An aspartate on a helix of acylphosphatase, our target, lies where both chains of an antibody Fv meet it, with a leucine, a tyrosine and a lysine of the starting design gathered around it.

Target sequence: MFRIHVMVSGDVQGVWFRISTQDKANELGLTGWVKNLFSNAVEIVAEGDMDNLALLAGWLQDGPPNATVDKISIEWEEKEESEFSSFEIHR

Starting design: VH: EVQLQQSGAELVKPGASVKISCKASGYSFKDNLMNWVKQSRGKSLEWIGYIVSNGDITNYNQRFKGKATLTVDKSSSTAYIQLNSLTSEDSAVYYCARYVPPRGKTEQYWGQGTSVTVSS VL: DIVMTQTTSSLSASLGDRVTISCRASQDVGNYLNWYQQKPDGTVKLLLYYVSNLASGVPSRFSGSGSGTDYSLTISNLEPEDIATYYCQQKRSIPSTFGGGTKLEIK

In silico complex, binder last:
Amino acid sequence: MFRIHVMVSGDVQGVWFRISTQDKANELGLTGWVKNLFSNAVEIVAEGDMDNLALLAGWLQDGPPNATVDKISIEWEEKEESEFSSFEIHR
Amino acid sequence: EVQLQQSGAELVKPGASVKISCKASGYSFKDNLMNWVKQSRGKSLEWIGYIVSNGDITNYNQRFKGKATLTVDKSSSTAYIQLNSLTSEDSAVYYCARYVPPRGKTEQYWGQGTSVTVSS
Amino acid sequence: DIVMTQTTSSLSASLGDRVTISCRASQDVGNYLNWYQQKPDGTVKLLLYYVSNLASGVPSRFSGSGSGTDYSLTISNLEPEDIATYYCQQKRSIPSTFGGGTKLEIK
């Protein structure tokens, strides 16, 4: 059981980034959240299977069609238990 | 139909390098996560690592860092493992395996294996 | 690394038998446990994922159970095609690790 903490920057707000991330996370059976930051970045926390998290990280390299991802950072953490029961969009 | 076709057997001398290919067909390589697994004669399977095609995201078993390098060529739908500085301990069958995430039922597709023999 | 132990390395059974193959983890691996079948020709297939879920195309005579550190694969109604070596794998921690295998022979 793993967690990733992802920061995505670029032209990534106002382009359906959060809802597209939720859709992809649900497709991959992942839990967690996504939110916009003041800094024109998007922050993602996701938990689940290592392989599914890697696939989400791959998708985040490009994001949805209208996004431009300039920089992405990914931090991995091994977890004992999941902290989330669904994948939510946060304010 | 998903198929993974690996390159043929290799017989090499100690200190050499080899590059094994794993060509995928029957699915989109964009969302590809490819695992590589080693099996020495008379021993169990050993996970080497994976590569995700988009972004070339890799994760390695620490034991294979410096020994193995995973790459992909998206234009040919082919994944590669390069093994460097070969010794007799590297003699094994090497498998590629594609992970397909759950959507009802999980599937994995394995290549046929590539035998590498390192002899002095 | 998490060590996966299959104490029975070889096993003989008759057609139609029920066989149970054991796998023990050196620490709790939760639901992150898979089972694989390797045929004598080297062909490998995923049988079970998340302990008890059948992979696509796997017959219902295969079943899995266990939790914590103790897991098992059960094959009911053995058929000739079940001649193979069976491996457990944990995906709880990096590196992912496999058990030593249990070779099943049918007599």
């Amino acid at each position: 059981m793993f967690r990733i903490h992802v920061m995505v920057s670029g032209d990534v707000q106002g382009v359906w980034f959060r809802i597209s991330t939720q859709d992809k996370a649900n497709e991959l059976g992942l839990t967690g959240w996504v939110k916009n930051l003041f800094s024109n970045a998007v922050e993602i926390v996701a938990e689940g299977d290592m392989d599914n998290l890697a696939l989400l990280a791959g998708w985040l390299q490009d994001g949805p069609p209208n996004a431009t991802v300039d920089k992405i950072s990914i931090e991995w953490e091994e977890k004992e238990e999941s902290e989330f029961s669904s994948f939510e969009i946060h304010r | 139909e998903v198929q993974l076709q690996q390159s043929g057997a290799e017989l090499v001398k100690p200190g050499a390098s080899v590059k094994i290919s794993c060509k995928a067909s029957g699915y989109s390589f964009k969302d590809n996560l490819m695992n590589w697994v080693k099996q020495s004669r008379g021993k169990s399977l050993e996970w080497i690592g994976y590569i995700v095609s988009n972004g070339d995201i890799t994760n390695y078993n620490q034991r294979f860092k410096g020994k193995a390098t995973l790459t992909v060529d998206k234009s040919s739908s082919t994944a590669y493992i390069q093994l460097n500085s070969l010794t007799s301990e590297d003699s094994a069958v090497y498998y590629c395996a594609r992970y397909v995430p759950p959507r009802g039922k999980t599937e994995q597709y394995w290549g046929q294996g590539t035998s590498v023999t390192v002899s002095s | 690394d998490i060590v996966m132990t299959q104490t029975t390395s070889s096993l003989s059974a008759s057609l139609g038998d029920r066989v149970t193959i054991s796998c023990r983890a050196s620490q709790d691996v939760g639901n992150y446990l898979n089972w694989y079948q390797q045929k004598p020709d080297g062909t490998v297939k995923l049988l079970l994922y998340y302990v008890s879920n059948l992979a696509s195309g796997v017959p219902s005579r295969f079943s899995g159970s266990g939790s914590g550190t103790d897991y098992s694969l059960t094959i009911s109604n053995l058929e000739p095609e079940d001649i193979a070596t069976y491996y457990c794998q944990q995906k709880r921690s990096i590196p992912s690790t496999f058990g030593g295998g249990t070779k099943l022979e049918i007599k």

That aspartate is Asp51. Antibody residues are marked VH or VL, unmarked residues belong to the target, and numbering runs sequentially along each chain. Every structure and effect here comes from a computed prediction of the interface, and none is measured. Each mutant is made from the best design so far, the parent sequence.

What happens with proline in place of VH Asn32 and isoleucine in place of VL Tyr32?

Result: The modelled interaction gets much weaker. VL Tyr32 lies against Met1 and Asp49 in the parent, while VH Asn32 only grazes Leu55. The mutant cannot be placed reliably, so its contacts offer no explanation.

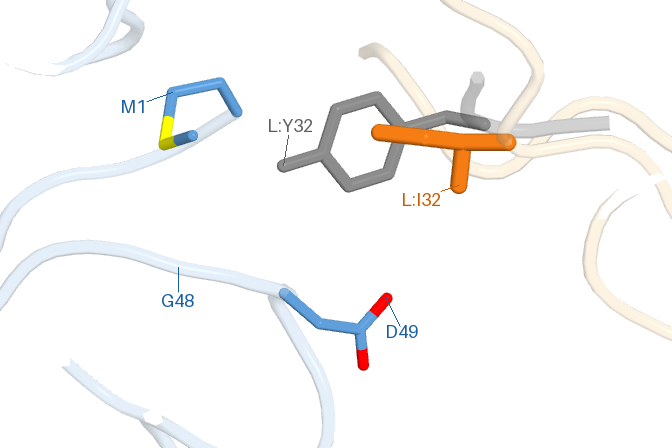
Isoleucine in place of VL Tyr32 near Met1, Gly48 and Asp49, with the old side chain gray, the new orange and target residues blue. In every panel, a dashed line is a polar contact in that particular model; the text goes by what most predictions agree on, which may be fewer bonds.

What about phenylalanine in place of VH Pro101 and tyrosine in place of VH Arg103, both in CDR-H3?

Result: The pair is predicted to strengthen binding and joins the parent sequence. The phenylalanine keeps proline's contact with Leu28 and exchanges Leu55 for Asn52, while the tyrosine gives up arginine's salt bridge to Glu27. A broad ring may cover Leu28 better, though neither substitution is tested alone.

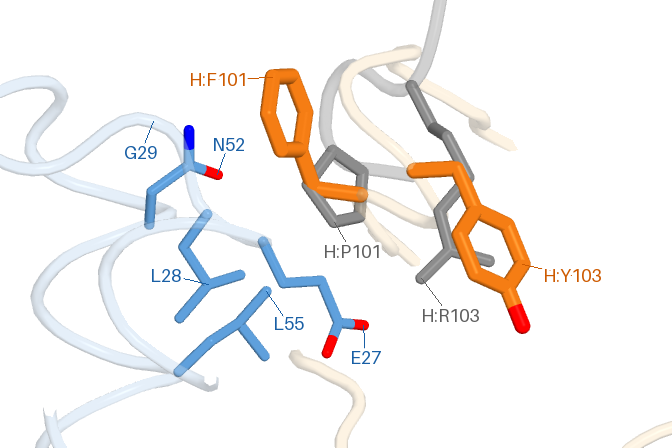
Phenylalanine in place of VH Pro101 and tyrosine in place of VH Arg103, near Glu27, Leu28 and Asn52.

How does phenylalanine in place of VH Tyr99 fare with proline in place of VH Phe101?

Result: Predicted binding weakens sharply. The ring at VH 99 still meets Asp51, Asn52 and Leu55, but without a hydroxyl it loses the hydrogen bond to Asn52. The proline also leaves Asn52, so a looser hold on that residue may be responsible.

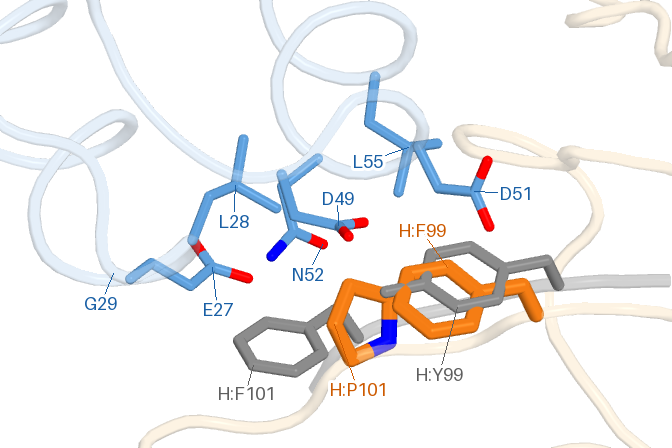
Phenylalanine in place of VH Tyr99 and proline in place of VH Phe101, near Leu28, Asp51 and Asn52.

What follows from asparagine in place of VH Gly55 and tryptophan in place of VH Phe101?

Result: The modelled interaction becomes far weaker, with no dependable arrangement of the complex. Tryptophan may be too bulky beside Leu28 and Asn52, or CDR-H2 may need the flexibility of its glycine, which scarcely reaches Gln61.

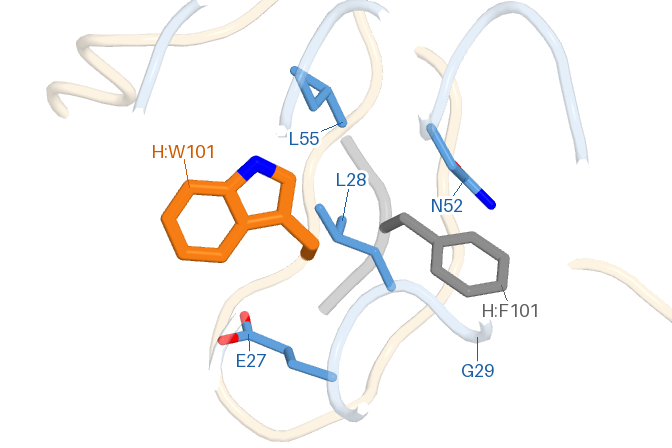
Tryptophan in place of VH Phe101, overlaid on the parent's pose near Leu28 and Asn52.

And aspartate in place of VH Gly55, with valine in place of VL Ile94?

Result: These are predicted to weaken binding greatly, and the mutant's position is uncertain. Valine offers one carbon fewer to Phe2 and Met50, where the isoleucine rests. Losing the glycine is again a possible cause.

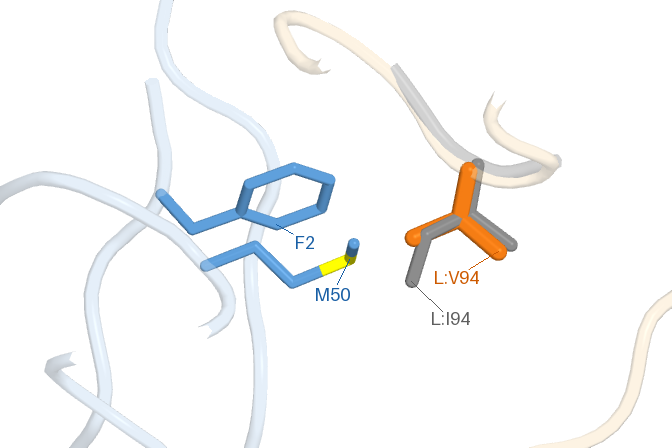
Valine in place of VL Ile94, overlaid on the parent's pose near Phe2 and Met50.

What do isoleucine in place of VH Asn32 and lysine in place of VH Pro102 do?

Result: The modelled interaction gets stronger, and both are carried forward. Proline has no lasting target contact, whereas lysine lies against Glu27, plausibly helped by their opposite charges. The isoleucine, like the asparagine, only skims Leu55, but its neighbour VH Asp31 gains a salt bridge to Lys24.

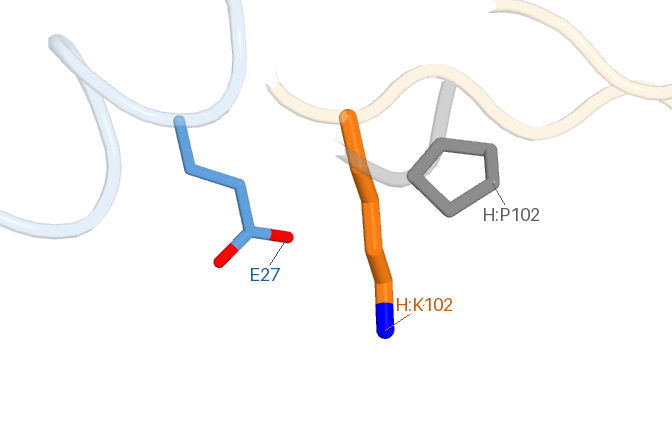
Lysine in place of VH Pro102, beside Glu27.

What if we put leucine in place of VH Ile32 and proline in place of VH Phe101?

Result: Binding is predicted to weaken considerably. Leucine remains as marginal to Leu55 as isoleucine. Proline touches Asn52 and Leu55 but misses Leu28, and VH Lys102 leaves Glu27, suggesting that CDR-H3 sits less well on this edge of the site.

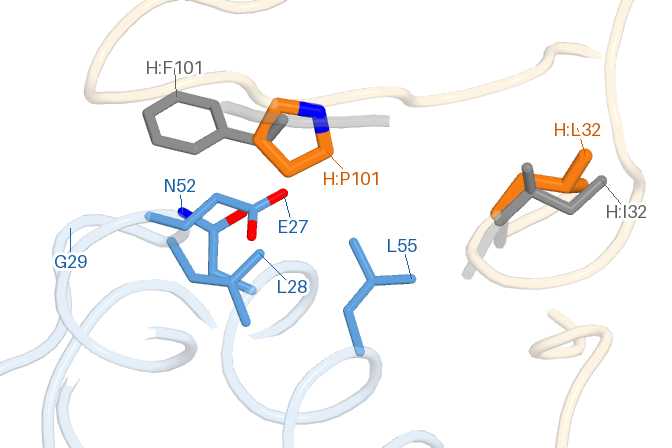
Leucine in place of VH Ile32 and proline in place of VH Phe101, near Leu28, Asn52 and Leu55.

How about methionine in place of VH Leu33 and leucine in place of VH Asn54?

Result: A much weaker modelled interaction follows. Methionine keeps the contacts with Asp51 and Leu55, and the new leucine settles more firmly on Gly58, so local contacts explain little. Farther away, VL Tyr50 loses its hydrogen bond to Asp49, and VL Arg92 its backbone hydrogen bond to Met1.

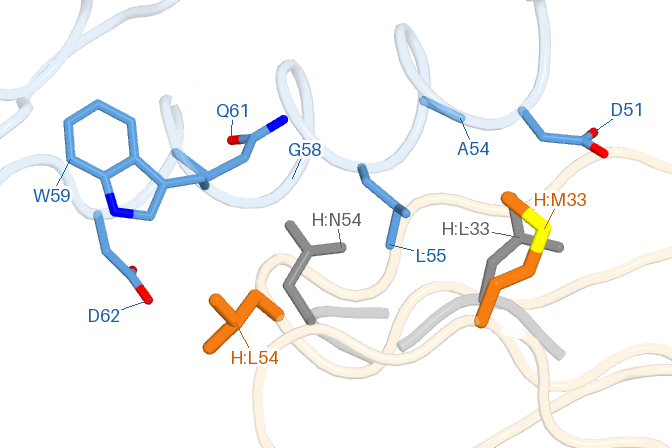
Methionine in place of VH Leu33 and leucine in place of VH Asn54, near Asp51, Leu55 and Gly58.

What comes of glycine in place of VH Asp31 and aspartate in place of VL Tyr50?

Result: The modelled interaction gets weaker. Glycine cannot form the salt bridge to Lys24, and the new aspartate loses tyrosine's packing and hydrogen bond with Asp49, whose charge it shares. Either loss could account for the decline.

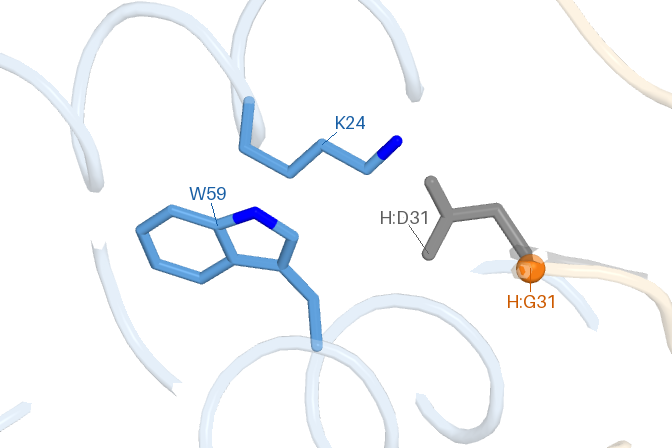
Glycine in place of VH Asp31, near Lys24 and Trp59.

Where do phenylalanine in place of VH Leu33, lysine in place of VH Tyr99 and glycine in place of VL Ser96 lead?

Result: Predicted binding is far weaker, and no trustworthy complex emerges. The parent's serine has no regular partner on the target, but its leucine and tyrosine both cover Asp51 and Leu55. Reshaping both may spoil that central fit.

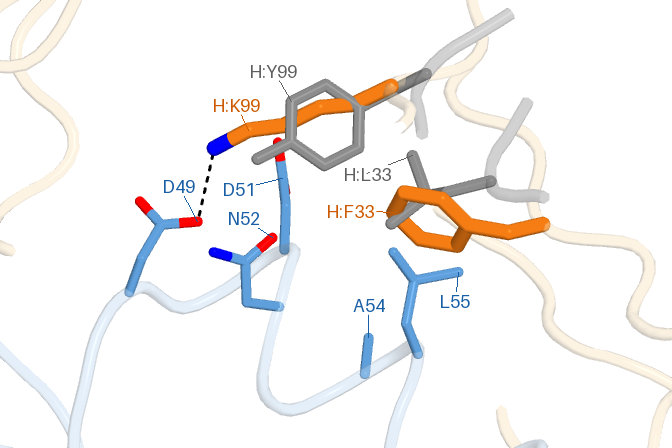
Phenylalanine in place of VH Leu33 and lysine in place of VH Tyr99, near Asp51, Asn52 and Leu55.

What would you expect from isoleucine in place of VH Val52, arginine in place of VL Tyr32 and threonine in place of VL Lys91?

Result: The modelled interaction weakens greatly, leaving the new contacts unresolved. Uncharged threonine cannot reproduce lysine's salt bridges to Asp49 and Asp51. Disturbing the valine on Ala54, or the tyrosine on Met1 and Asp49, may also contribute.

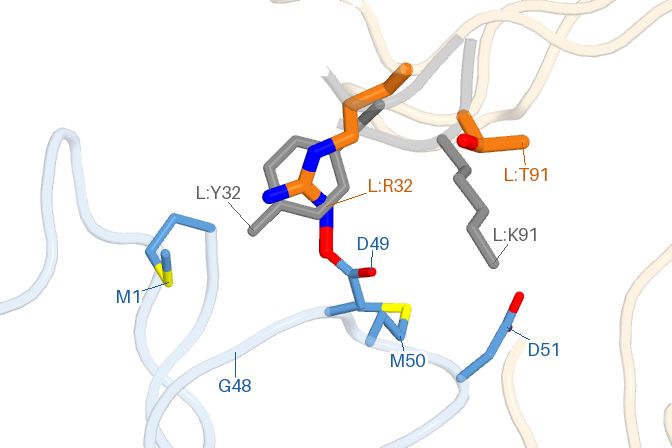
Arginine in place of VL Tyr32 and threonine in place of VL Lys91, near Met1, Asp49 and Asp51.

How does proline in place of VH Phe101 behave alongside lysine in place of VL Asn31?

Result: This mutant is predicted to weaken binding. Neither residue at VL 31 holds the target, which points toward the proline. It again trades Leu28 for Leu55, and the salt bridge from VH Asp31 to Lys24 also disappears.

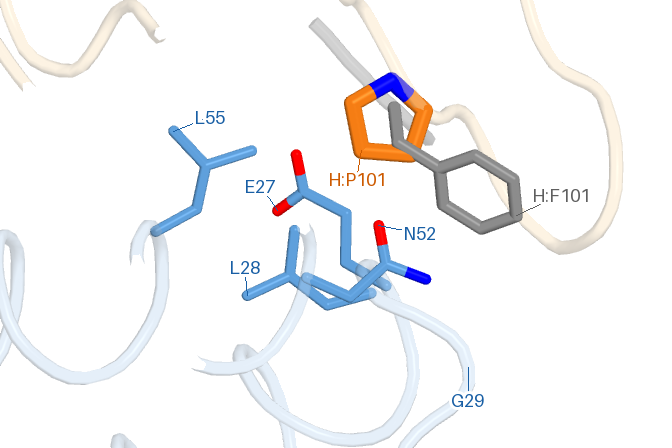
Proline in place of VH Phe101, near Leu28, Asn52 and Leu55.

What of phenylalanine in place of VH Tyr99, lysine in place of VH Tyr103 and arginine in place of VL Lys91?

Result: The modelled interaction gets much weaker. Arginine preserves the salt bridges to Asp49 and Asp51, so the CDR-H3 substitutions are the likelier cause. Phenylalanine loses the Asn52 hydrogen bond and only brushes Asp51, while lysine loses the packing and backbone hydrogen bond that VH Tyr103 makes with Glu27 in this parent.

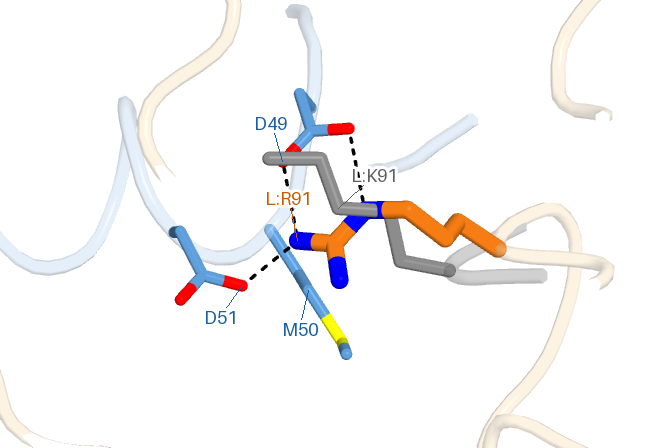
Arginine in place of VL Lys91, near Asp49, Met50 and Asp51.

What happens with glutamate in place of VH Gln108, arginine in place of VL Ile94 and threonine in place of VL Pro95?

Result: Together they are predicted to strengthen binding, and all three enter the parent sequence. The contacts do not show why. VH 108 and VL 95 have no stable target contact before or after, arginine meets Phe2 and Met50 more lightly than isoleucine, and VL Lys91 loses its bridge to Asp49.

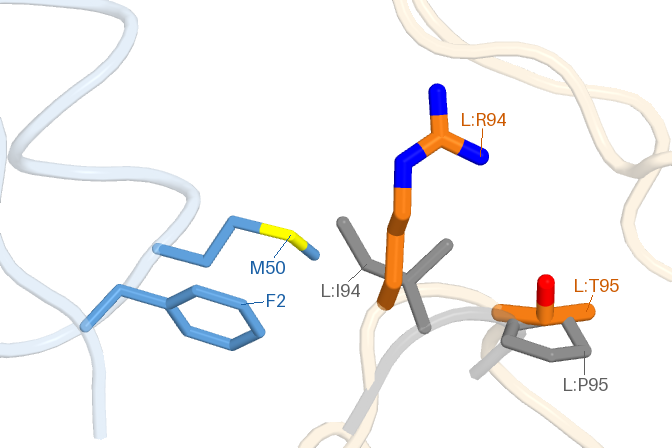
Arginine in place of VL Ile94 and threonine in place of VL Pro95, near Phe2 and Met50.

And methionine in place of VH Asp31, histidine in place of VH Asp56 and valine in place of VH Tyr99?

Result: Modelled binding weakens steeply. Methionine exchanges the Lys24 salt bridge for contact with Leu55, Gly58 and Trp59, and histidine loses a faint touch on Gln61. Valine reaches Asp51 but neither Asn52 nor Leu55. The added nonpolar packing apparently cannot repay these losses.

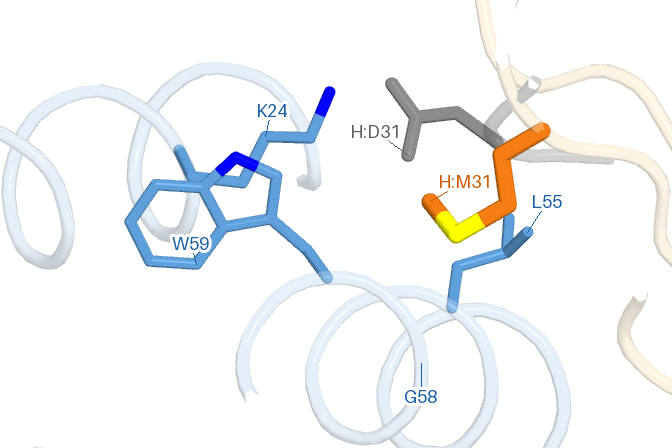
Methionine in place of VH Asp31, near Lys24, Leu55, Gly58 and Trp59.

How do asparagine in place of VH Leu33, glutamate in place of VH Tyr99 and arginine in place of VH Lys102 fare?

Result: The modelled interaction is far weaker, and its geometry unreliable. Arginine retains the charge that lies by Glu27 in the parent. The other two put polar groups where leucine and tyrosine cover Asp51 and Leu55, and Asp51 may repel the glutamate.

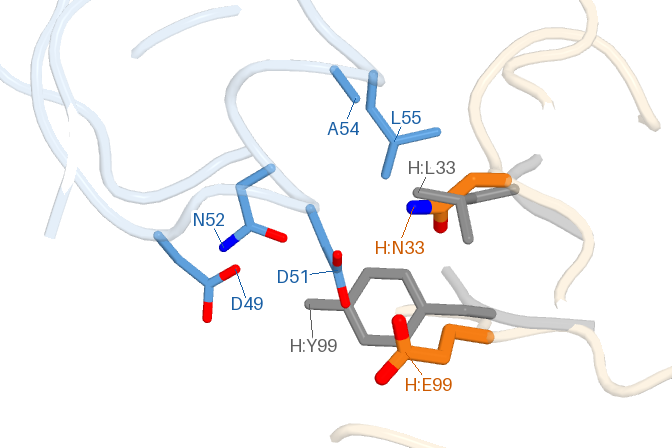
Asparagine in place of VH Leu33 and glutamate in place of VH Tyr99, overlaid on the parent's pose near Asp51 and Leu55.

What about valine in place of VH Tyr99 with phenylalanine in place of VH Tyr103?

Result: The pair is predicted to weaken binding greatly. Phenylalanine keeps both the packing and the backbone hydrogen bond with Glu27. Valine hardly reaches Asp51 and loses Asn52 and Leu55, making it the probable cause.

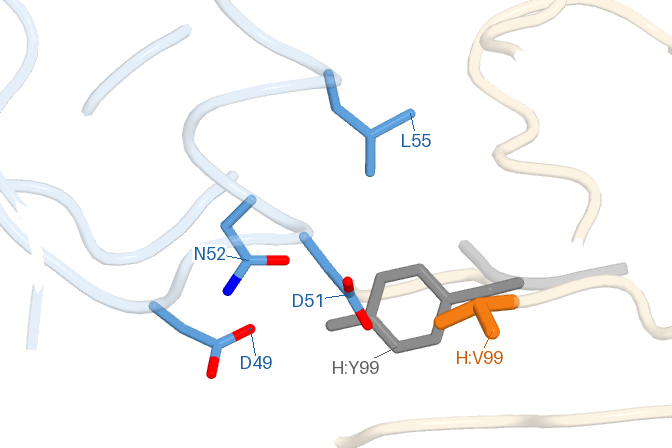
Valine in place of VH Tyr99, near Asp51, Asn52 and Leu55.

The best design overall carries VH Ile32, Phe101, Lys102, Tyr103 and Glu108, together with VL Arg94 and Thr95. Its modelled interaction is much stronger than that of the starting design.

Final design: VH: EVQLQQSGAELVKPGASVKISCKASGYSFKDILMNWVKQSRGKSLEWIGYIVSNGDITNYNQRFKGKATLTVDKSSSTAYIQLNSLTSEDSAVYYCARYVFKYGKTEEYWGQGTSVTVSS VL: DIVMTQTTSSLSASLGDRVTISCRASQDVGNYLNWYQQKPDGTVKLLLYYVSNLASGVPSRFSGSGSGTDYSLTISNLEPEDIATYYCQQKRSRTSTFGGGTKLEIK

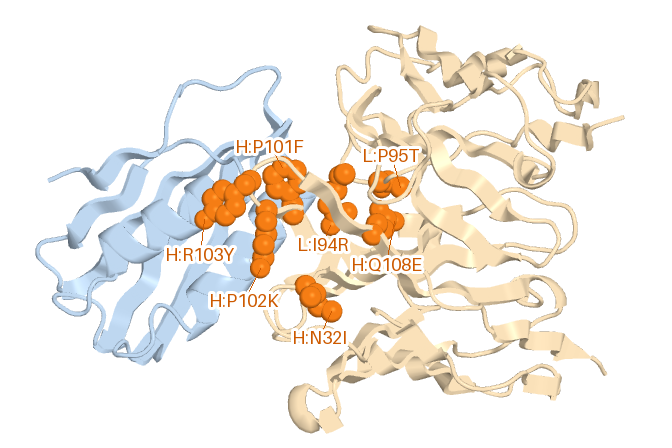
The whole final complex, with the target pale blue, the binder pale orange and side chains that differ from the start as orange spheres.

What, then, does this target want? At the centre, the predictions favor tyrosine at VH 99, with a ring to cover Asp51 and Leu55 and a hydroxyl to bond with Asn52. They favor leucine beside it at VH 33 and a positive charge at VL 91 facing Asp51. Along the Lys24 to Leu28 edge, they favor aspartate at VH 31 for Lys24, phenylalanine at VH 101 for Leu28, and lysine and an aromatic ring at VH 102 and 103 for Glu27. VL Tyr32 and VL Tyr50 hold Asp49, while CDR-H2 covers Ala54, Ala57 and Gly58.

The predictions disfavor replacing VH Tyr99, VH Leu33, VH Gly55 or VL Tyr32, and returning proline to VH 101. Because every mutant combines substitutions, these preferences are inferences, best supported at VH 99 and VH 101, where the pattern recurs across different combinations.